Target, the DUF3168 domain-containing protein from Jeotgalibaca porci: MTPSNAIFRTLYGLAMAHGDTYDYVPDASAKYPFIYVGEAFNTDTSNSELIGTVSQTIHLYGTRTQRNALDKMAMRIHDDAVKVREAFNYKVRMSAYNDRVVNDNSTATPLLHYVLELEFQYTKRG

Starting binder, a 114-residue nanobody: DVQLQESGGGLVQAGGSLRLSCAASGSISDLNVMGWWRQAPGKEREFVARIYSDGDTYLADSVKGRFTISIDSAENTLALQMNRLKPEDTAVYYCFAFRGQLYWGQGTQVTVSS

In silico complex, binder last:
């Protein structure tokens, strides 16, 4: 299993513990708030294919009235993510985290959109 | 590693009540979040409820006012009290917990007849 897929699947399970979770952006019938686990991006170091960094995005969507709920959801996801130590055949640790909040006016109903970027360093288990 | 086992499912008439229990290996107080998902035949899984170690609870809109989620520390169990059951609540109910990874129970069948 690639490091990207290992981290993606682990964080997908984490997201499911915190709300309605998708690996695609659902259509307008989806109930808010929901979580979309986006793409994972792997950077393998030149020293070894066994060591690298994966950056994973997690997106939280809600209505304008759900700001406090989304903020709390983001905090709880972050708190669980910092405690993740394994992803399938990899030992992992969070090395960086950032978030931003945007208003999403791409639909007829304005949405509040949290973008979480979670970065994990990994080593393949021997 | 967390092992989860559901119990309390069964057949009940609409308007009735059931109480589901989920027993966990190890101390339930060490788990940050626990809850329930359900899956009806031919449908995708649906979030039902979750409870956090600080006592915060979240319930799906479809069950608010009818279902209550709780932790019984003395019994080391998670419970889901389901009142005013509807045929739409018919599903397999799965207990979950997250501790470094997501753990699931085997599921318990709930059937609500008219």
């Amino acid at each position: 299993m690639t490091p990207s897929n290992a981290i993606f699947r682990t964080l997908y399970g984490l997201a499911m513990a915190h709300g309605d979770t998708y690996d695609y952006v659902p259509d307008a019938s989806a109930k808010y708030p929901f979580i979309y686990v986006g793409e994972a991006f792997n950077t393998d170091t030149s020293n070894s294919e066994l060591i690298g960094t994966v950056s994973q995005t997690i997106h939280l969507y809600g209505t304008r009235t759900q700001r406090n709920a989304l903020d709390k959801m983001a905090m709880r996801i972050h708190d669980d993510a910092v405690k993740v130590r394994e992803a399938f055949n990899y030992k992992v640790r969070m090395s960086a985290y950032n978030d931003r909040v945007v208003n999403d006016n791409s639909t007829a109903t304005p949405l509040l959109h949290y973008v979480l970027e979670l970065e994990f360093q990994y080593t393949k288990r021997g | 590693d967390v092992q989860l086992q559901e119990s309390g499912g069964g057949l009940v008439q609409a308007g009735g009540s059931l109480r589901l229990s989920c027993a966990a290996s190890g101390s339930i107080s060490d788990l940050n979040v626990m809850g329930w998902w359900r899956q009806a035949p031919g449908k995708e899984r649906e979030f039902v409820a979750r409870i956090y170690s600080d006592g915060d609870t979240y319930l799906a809109d479809s069950v608010k006012g009818r279902f209550t989620i709780s932790i019984d520390s003395a019994e080391n169990t998670l419970a889901l009290q389901m009142n005013r059951l509807k045929p739409e609540d018919t599903a397999v109910y799965y207990c979950f917990a997250f501790r470094g990874q997501l753990y699931w129970g085997q599921g318990t069948q709930v059937t609500v007849s008219s």

The site includes the target's helical residues G13, L14, M16, A17, H18, K72, M73, R76 and D80, along with neighbouring loops. Numbering runs sequentially along each chain, without an antibody scheme. Every structure, gain, loss and neutral effect described here is a computational estimate, not a measurement.

## Design 1: L102F

Problem: The binder's L102, in CDR3, rests against target G13 and M16. Is L102F predicted to make the nanobody a weaker binder?

Solution: Yes, much weaker. The variant cannot be placed reliably on the target. A rigid ring may fit poorly against this stretch of helix.

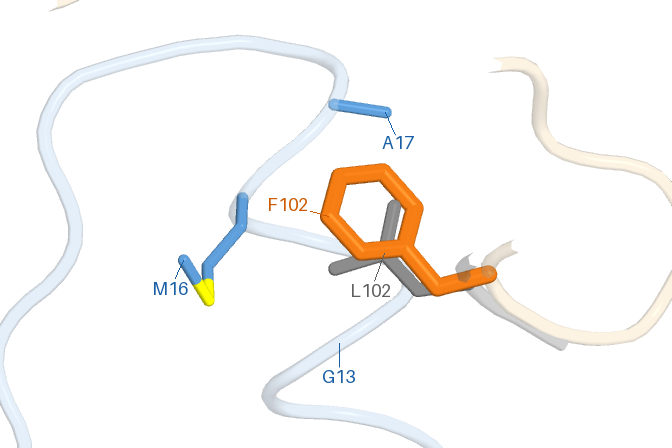
L102F beside target G13, M16 and A17, with the old side chain gray, the new one orange and target residues blue. Only one of the repeated predictions is pictured each time, with dashes for its possible hydrogen bonds; the text counts only contacts that most of the models share.

## Design 2: L102R

Problem: A colleague expects L102R, replacing the same leucine against target G13 and M16, to bind more poorly than the starting design. Does the prediction agree?

Solution: Yes, it does. R102 still touches both residues and binder D61 gains a salt bridge to target K31, but the binder's W37 and W104 lose interactions with target M16. A charged side chain probably suits this nonpolar patch less well than leucine.

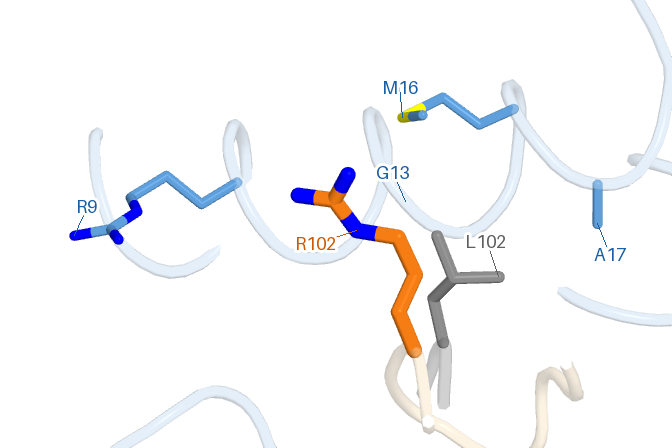
L102R near target R9, G13, M16 and A17.

## Design 3: N32R

Problem: In CDR1, the binder's N32 hydrogen-bonds to target D80. What consequence does N32R have for predicted binding?

Solution: Modelled binding becomes weaker, although R32 forms salt bridges with target D79 and D80. Ordering a long side chain and stripping water from its charge may cost more than the pairing repays.

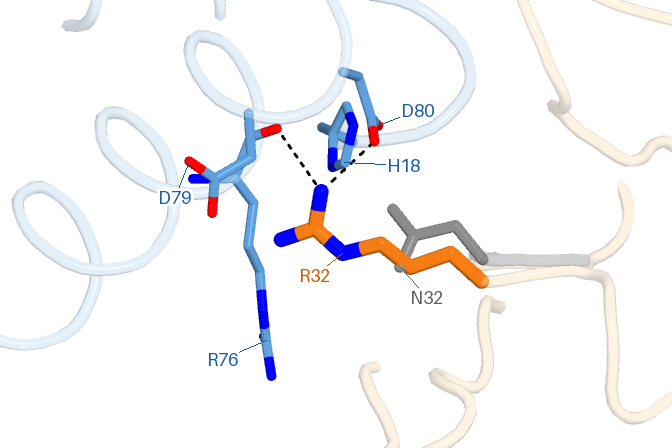
N32R with target H18, R76, D79 and D80.

## Design 4: F98L

Problem: The binder's F98, in CDR3, lies against target L14, A17 and D80. Rate F98L as a change to predicted binding.

Solution: Neutral, most likely. L98 covers the same residues, suggesting that an aromatic ring is not essential. Binder D61 pairs with target K31, while binder W37 and W104 give up interactions with target M16.

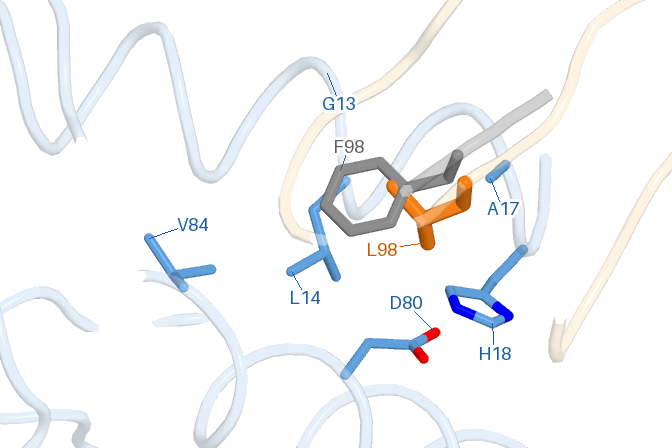
F98L among target G13, L14, A17, H18, D80 and V84.

## Design 5: Y52F

Problem: In CDR2, the binder's Y52 hydrogen-bonds to target H18 and leans on H18 and R76. After Y52F, does predicted binding go down?

Solution: Yes, sharply, and no dependable binding arrangement emerges. The swap removes only the hydroxyl, so its hydrogen bond to H18 is probably an important anchor.

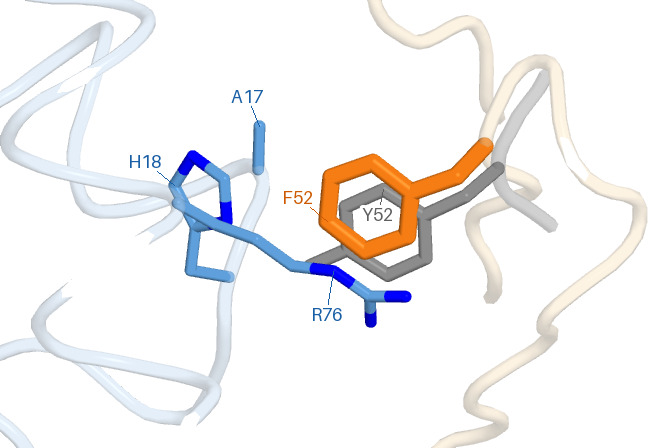
Y52F next to target A17, H18 and R76.

## Design 6: R50L

Problem: The binder's R50, in CDR2, sits against target H18 and hydrogen-bonds to its backbone. Does R50L weaken modelled binding?

Solution: No, predicted binding is about unchanged. L50 stays against H18 without the hydrogen bond. Binder W37 now reaches target D20 and T21, and binder E44 hydrogen-bonds to target Y24, which may offset the loss.

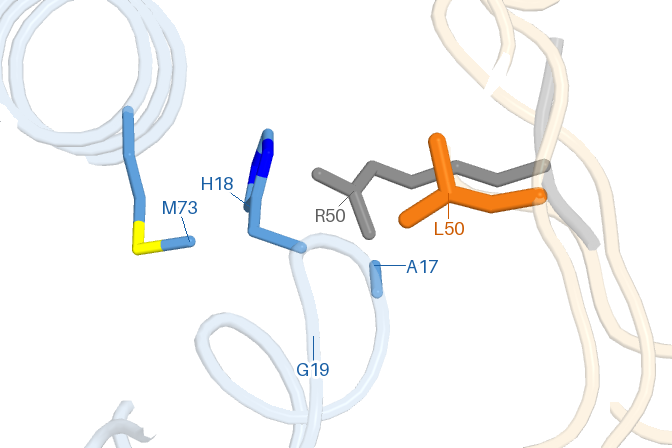
R50L alongside target A17, H18, G19 and M73.

## Design 7: D56W

Problem: The binder's D56, in CDR2, forms salt bridges with target K72 and R76. Is a colleague right to expect poorer binding from D56W?

Solution: Yes, predicted binding is far poorer. W56 merely rests on K72, and new contacts from binder F47 to target G19 and D20 do not compensate. This positively charged patch seems to need an acidic partner.

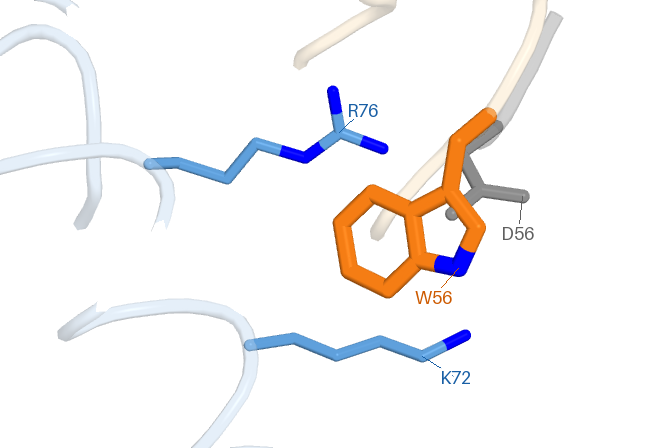
D56W facing target K72 and R76.

## Design 8: F98G

Problem: F98G removes the binder side chain that covers target L14, A17 and D80. What happens to computed binding?

Solution: It is predicted to weaken. G98 makes no lasting contact, and binder L102 leaves target M16, though binder Y58 gains a hydrogen bond to target R76. Glycine probably leaves a gap and loosens CDR3.

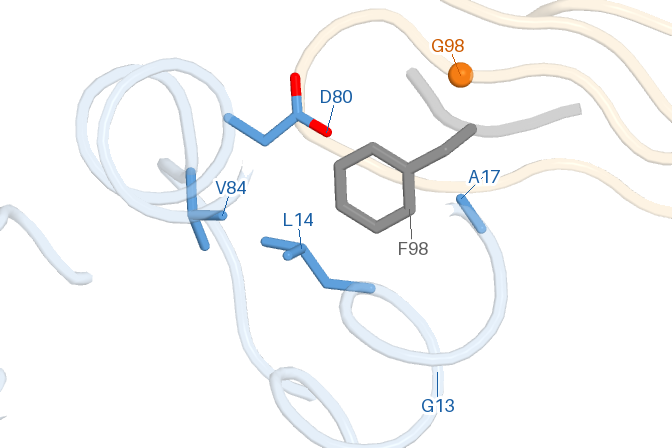
F98G near target G13, L14, A17, D80 and V84.

## Design 9: F96W

Problem: In CDR3, the binder's F96 presses on target A17. How would you rate F96W for predicted binding?

Solution: Harmful, most likely. W96 still meets A17, so the larger ring finds no new partner, and binder W37 and W104 lose interactions with target M16. Similar losses accompanied the neutral F98L, so crowding is only a tentative explanation.

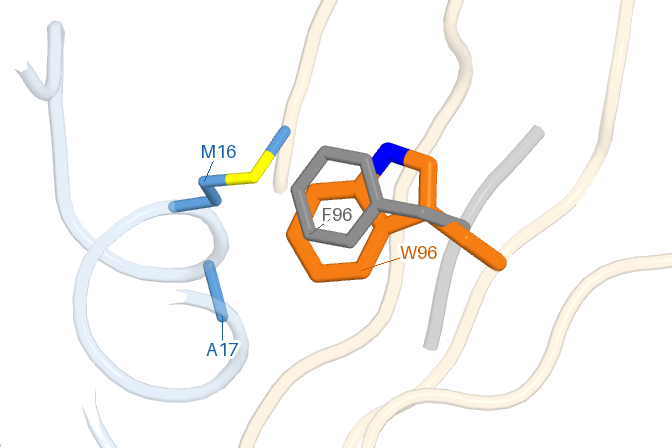
F96W beside target M16 and A17.

## Design 10: N32S

Problem: The binder's N32 supplies a hydrogen bond to target D80. Does modelled binding fall after N32S?

Solution: No, predicted binding rises instead. S32 keeps the bond to D80. Since arginine fared worse here, a short donor may reach the carboxylate with less crowding and less loss of freedom. N32S is carried forward in the best design so far.

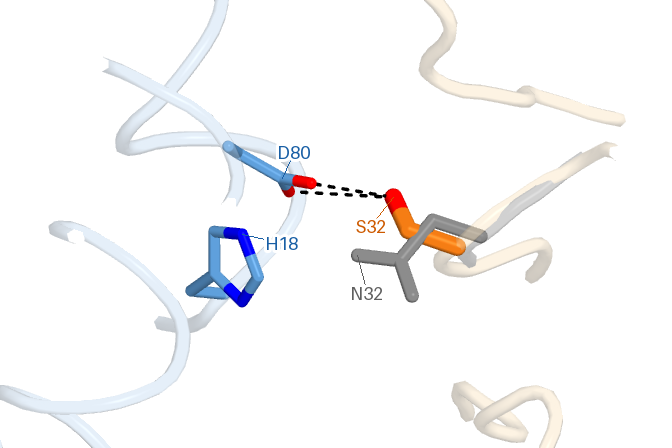
N32S with target H18 and D80.

## Design 11: F98P

Problem: In the N32S design, binder F98 touches target L14 and D80. Is F98P predicted to make it a weaker binder?

Solution: No, a stronger one. P98 sits against target A17 and D80, although binder W37 and W104 lose interactions with target M16. Unlike glycine, proline offers a nonpolar surface and may stiffen the loop usefully. The best design so far now carries N32S and F98P.

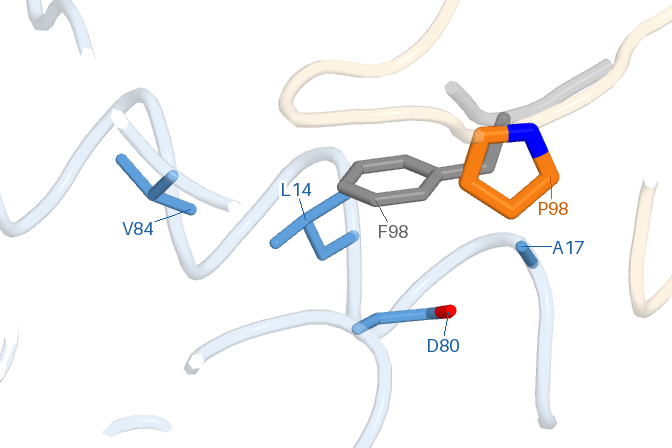
F98P among target L14, A17, D80 and V84.

## Design 12: R50N

Problem: Binder R50 still contacts target H18 and bonds to its backbone. A colleague expects R50N to bind more poorly than the best design so far. What is your opinion?

Solution: The prediction sides with your colleague, by a wide margin. No trustworthy complex is found, so the cause is unclear. Asparagine may be too short to replace arginine's contacts in this particular setting.

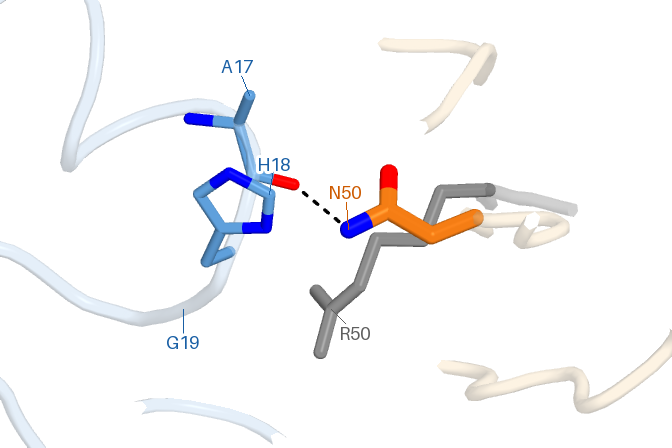
R50N near target A17, H18 and G19.

## Design 13: L102F

Problem: With S32 and P98 in place, binder L102 touches only target G13. What consequence does L102F have for predicted binding now?

Solution: Modelled binding becomes much weaker. F102 reaches both G13 and M16 on the target, so the contacts do not explain the drop. Phenylalanine has now fared badly in both backgrounds, suggesting that leucine's shape matters.

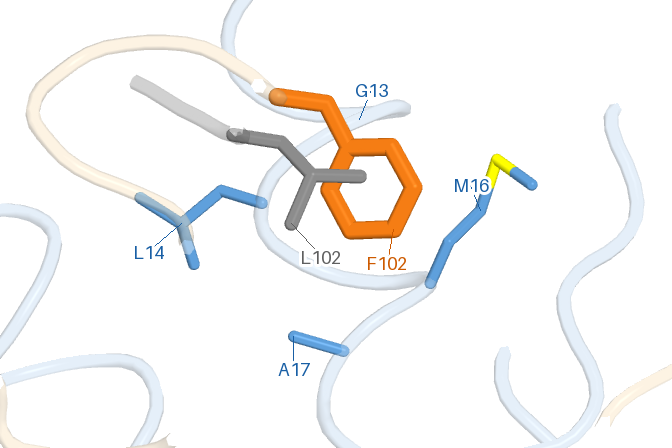
L102F against target G13, L14, M16 and A17.

## Design 14: R50M

Problem: R50M replaces the binder arginine that lies on target H18 and bonds to its backbone. Rate its effect on predicted binding.

Solution: Very harmful, most likely, with the binder's placement left uncertain. Methionine cannot make that hydrogen bond, but neither could the tolerated leucine. Side-chain shape, or the intervening swaps at 32 and 98, may account for the difference.

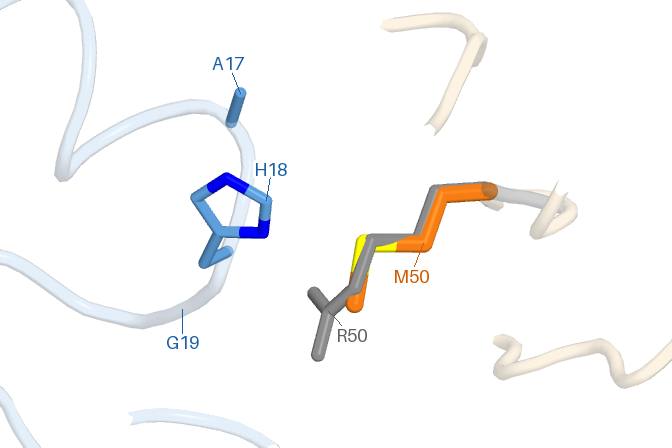
R50M, with the variant laid onto the earlier design's pose, near target A17, H18 and G19.

## Design 15: D56Y

Problem: Binder D56 remains paired with target K72 and R76. After D56Y, does computed binding go down?

Solution: Yes, it is predicted to drop steeply. Y56 lies against K72 and the salt bridges are gone. As with tryptophan, an aromatic surface appears to be a poor substitute for negative charge.

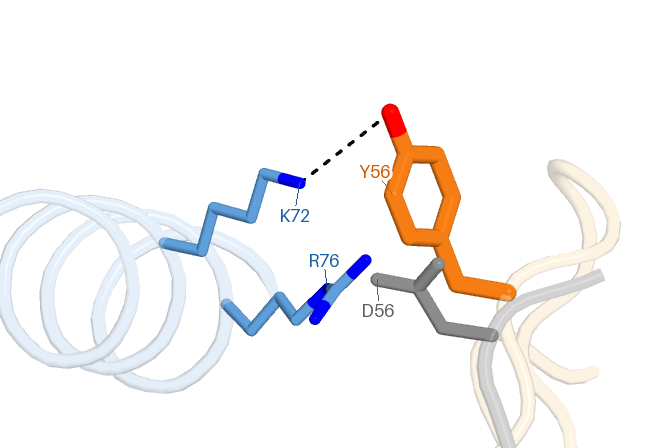
D56Y facing target K72 and R76.

## Design 16: L31F, R50N and P98F

Problem: The binder's L31, in CDR1, has no persistent target contact, its R50 holds target H18, and its P98 touches target A17 and D80. Do L31F, R50N and P98F together weaken predicted binding?

Solution: No, modelled binding strengthens, and the binder shifts on the target. F31 also makes no lasting contact, N50 hydrogen-bonds to the backbone of target A17, and F98 meets target L14 and D80.

In the framework, binder W37 regains its bond to the target's M16 backbone and touches D20, while binder F47 settles on target H18. Binder Y58 loses its bond to target R76. No single swap can take the credit, but the shifted position may accommodate an asparagine that fared badly alone. This combination, with S32 retained, becomes the best design so far.

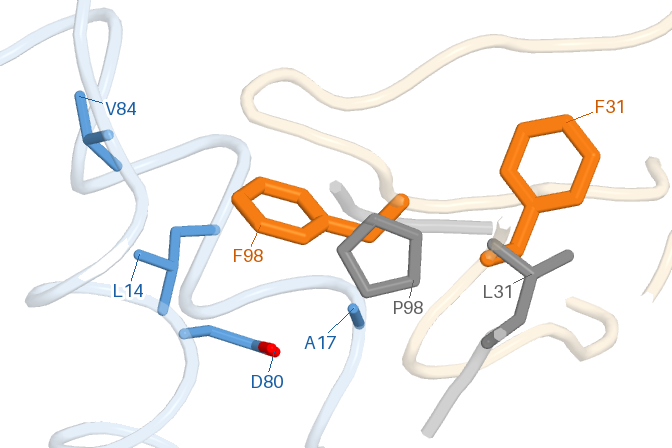
P98F and L31F, with target L14, A17, D80 and V84.

## Design 17: D56E

Problem: In the shifted complex, binder D56 pairs only with target R76. A colleague expects D56E to bind more poorly. Does the prediction bear this out?

Solution: No, predicted binding is comparable. The longer E56 bridges to target K72 as well as R76, without a clear benefit. Keeping the charge seems to matter more than extending its reach, and D56 stays.

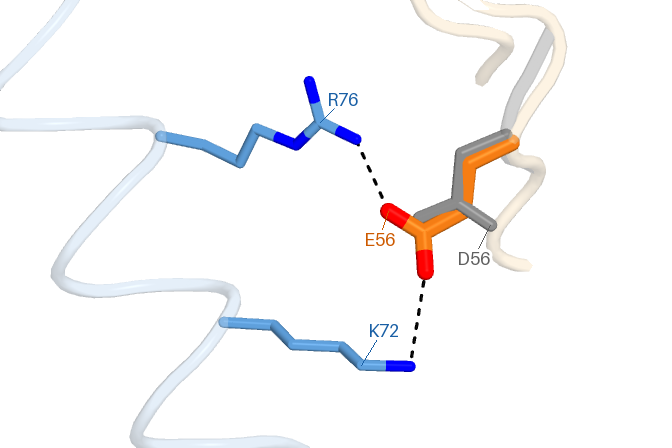
D56E with target K72 and R76.

## The resulting binder

The best overall is design 16, which differs from the start by L31F, N32S and R50N. It is predicted to bind far better, with a confidently modelled interface.

Its sequence: DVQLQESGGGLVQAGGSLRLSCAASGSISDFSVMGWWRQAPGKEREFVANIYSDGDTYLADSVKGRFTISIDSAENTLALQMNRLKPEDTAVYYCFAFRGQLYWGQGTQVTVSS

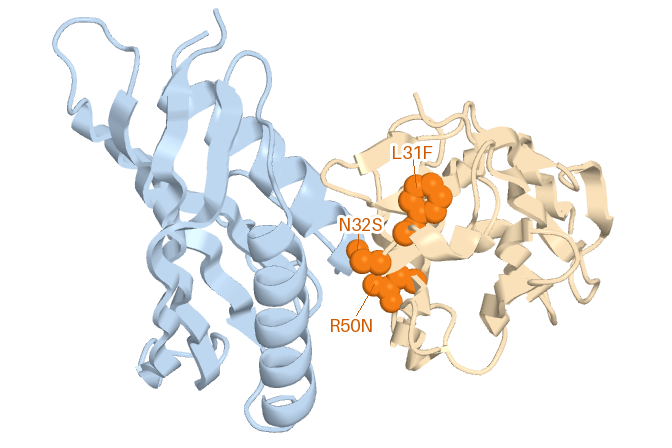
The whole final complex, with the target pale blue, the binder pale orange and side chains that differ from the start as orange spheres.

## What the target wants

The predictions favor nonpolar cover over the target helix from G13 to A17, supplied by binder F96, F98 and L102 with framework W37 and W104. Binder F47 extends the interface across target H18, G19 and D20. Position 98 accepts phenylalanine, leucine or proline, with proline helping in one background.

On the polar side, they favor a short hydrogen-bond donor at binder 32 for target D80, and tyrosine at 52 for target H18. Acidic side chains suit target R76: binder D54, never varied, and either aspartate or glutamate at 56. Binder position 50 depends on context, and asparagine is favored there only alongside F31 and F98.

The predictions argue against arginine at binder 32 or 102, phenylalanine at 52 or 102, tryptophan at 96, glycine at 98, methionine at 50 in the background tested, and aromatic replacements for the acid at 56.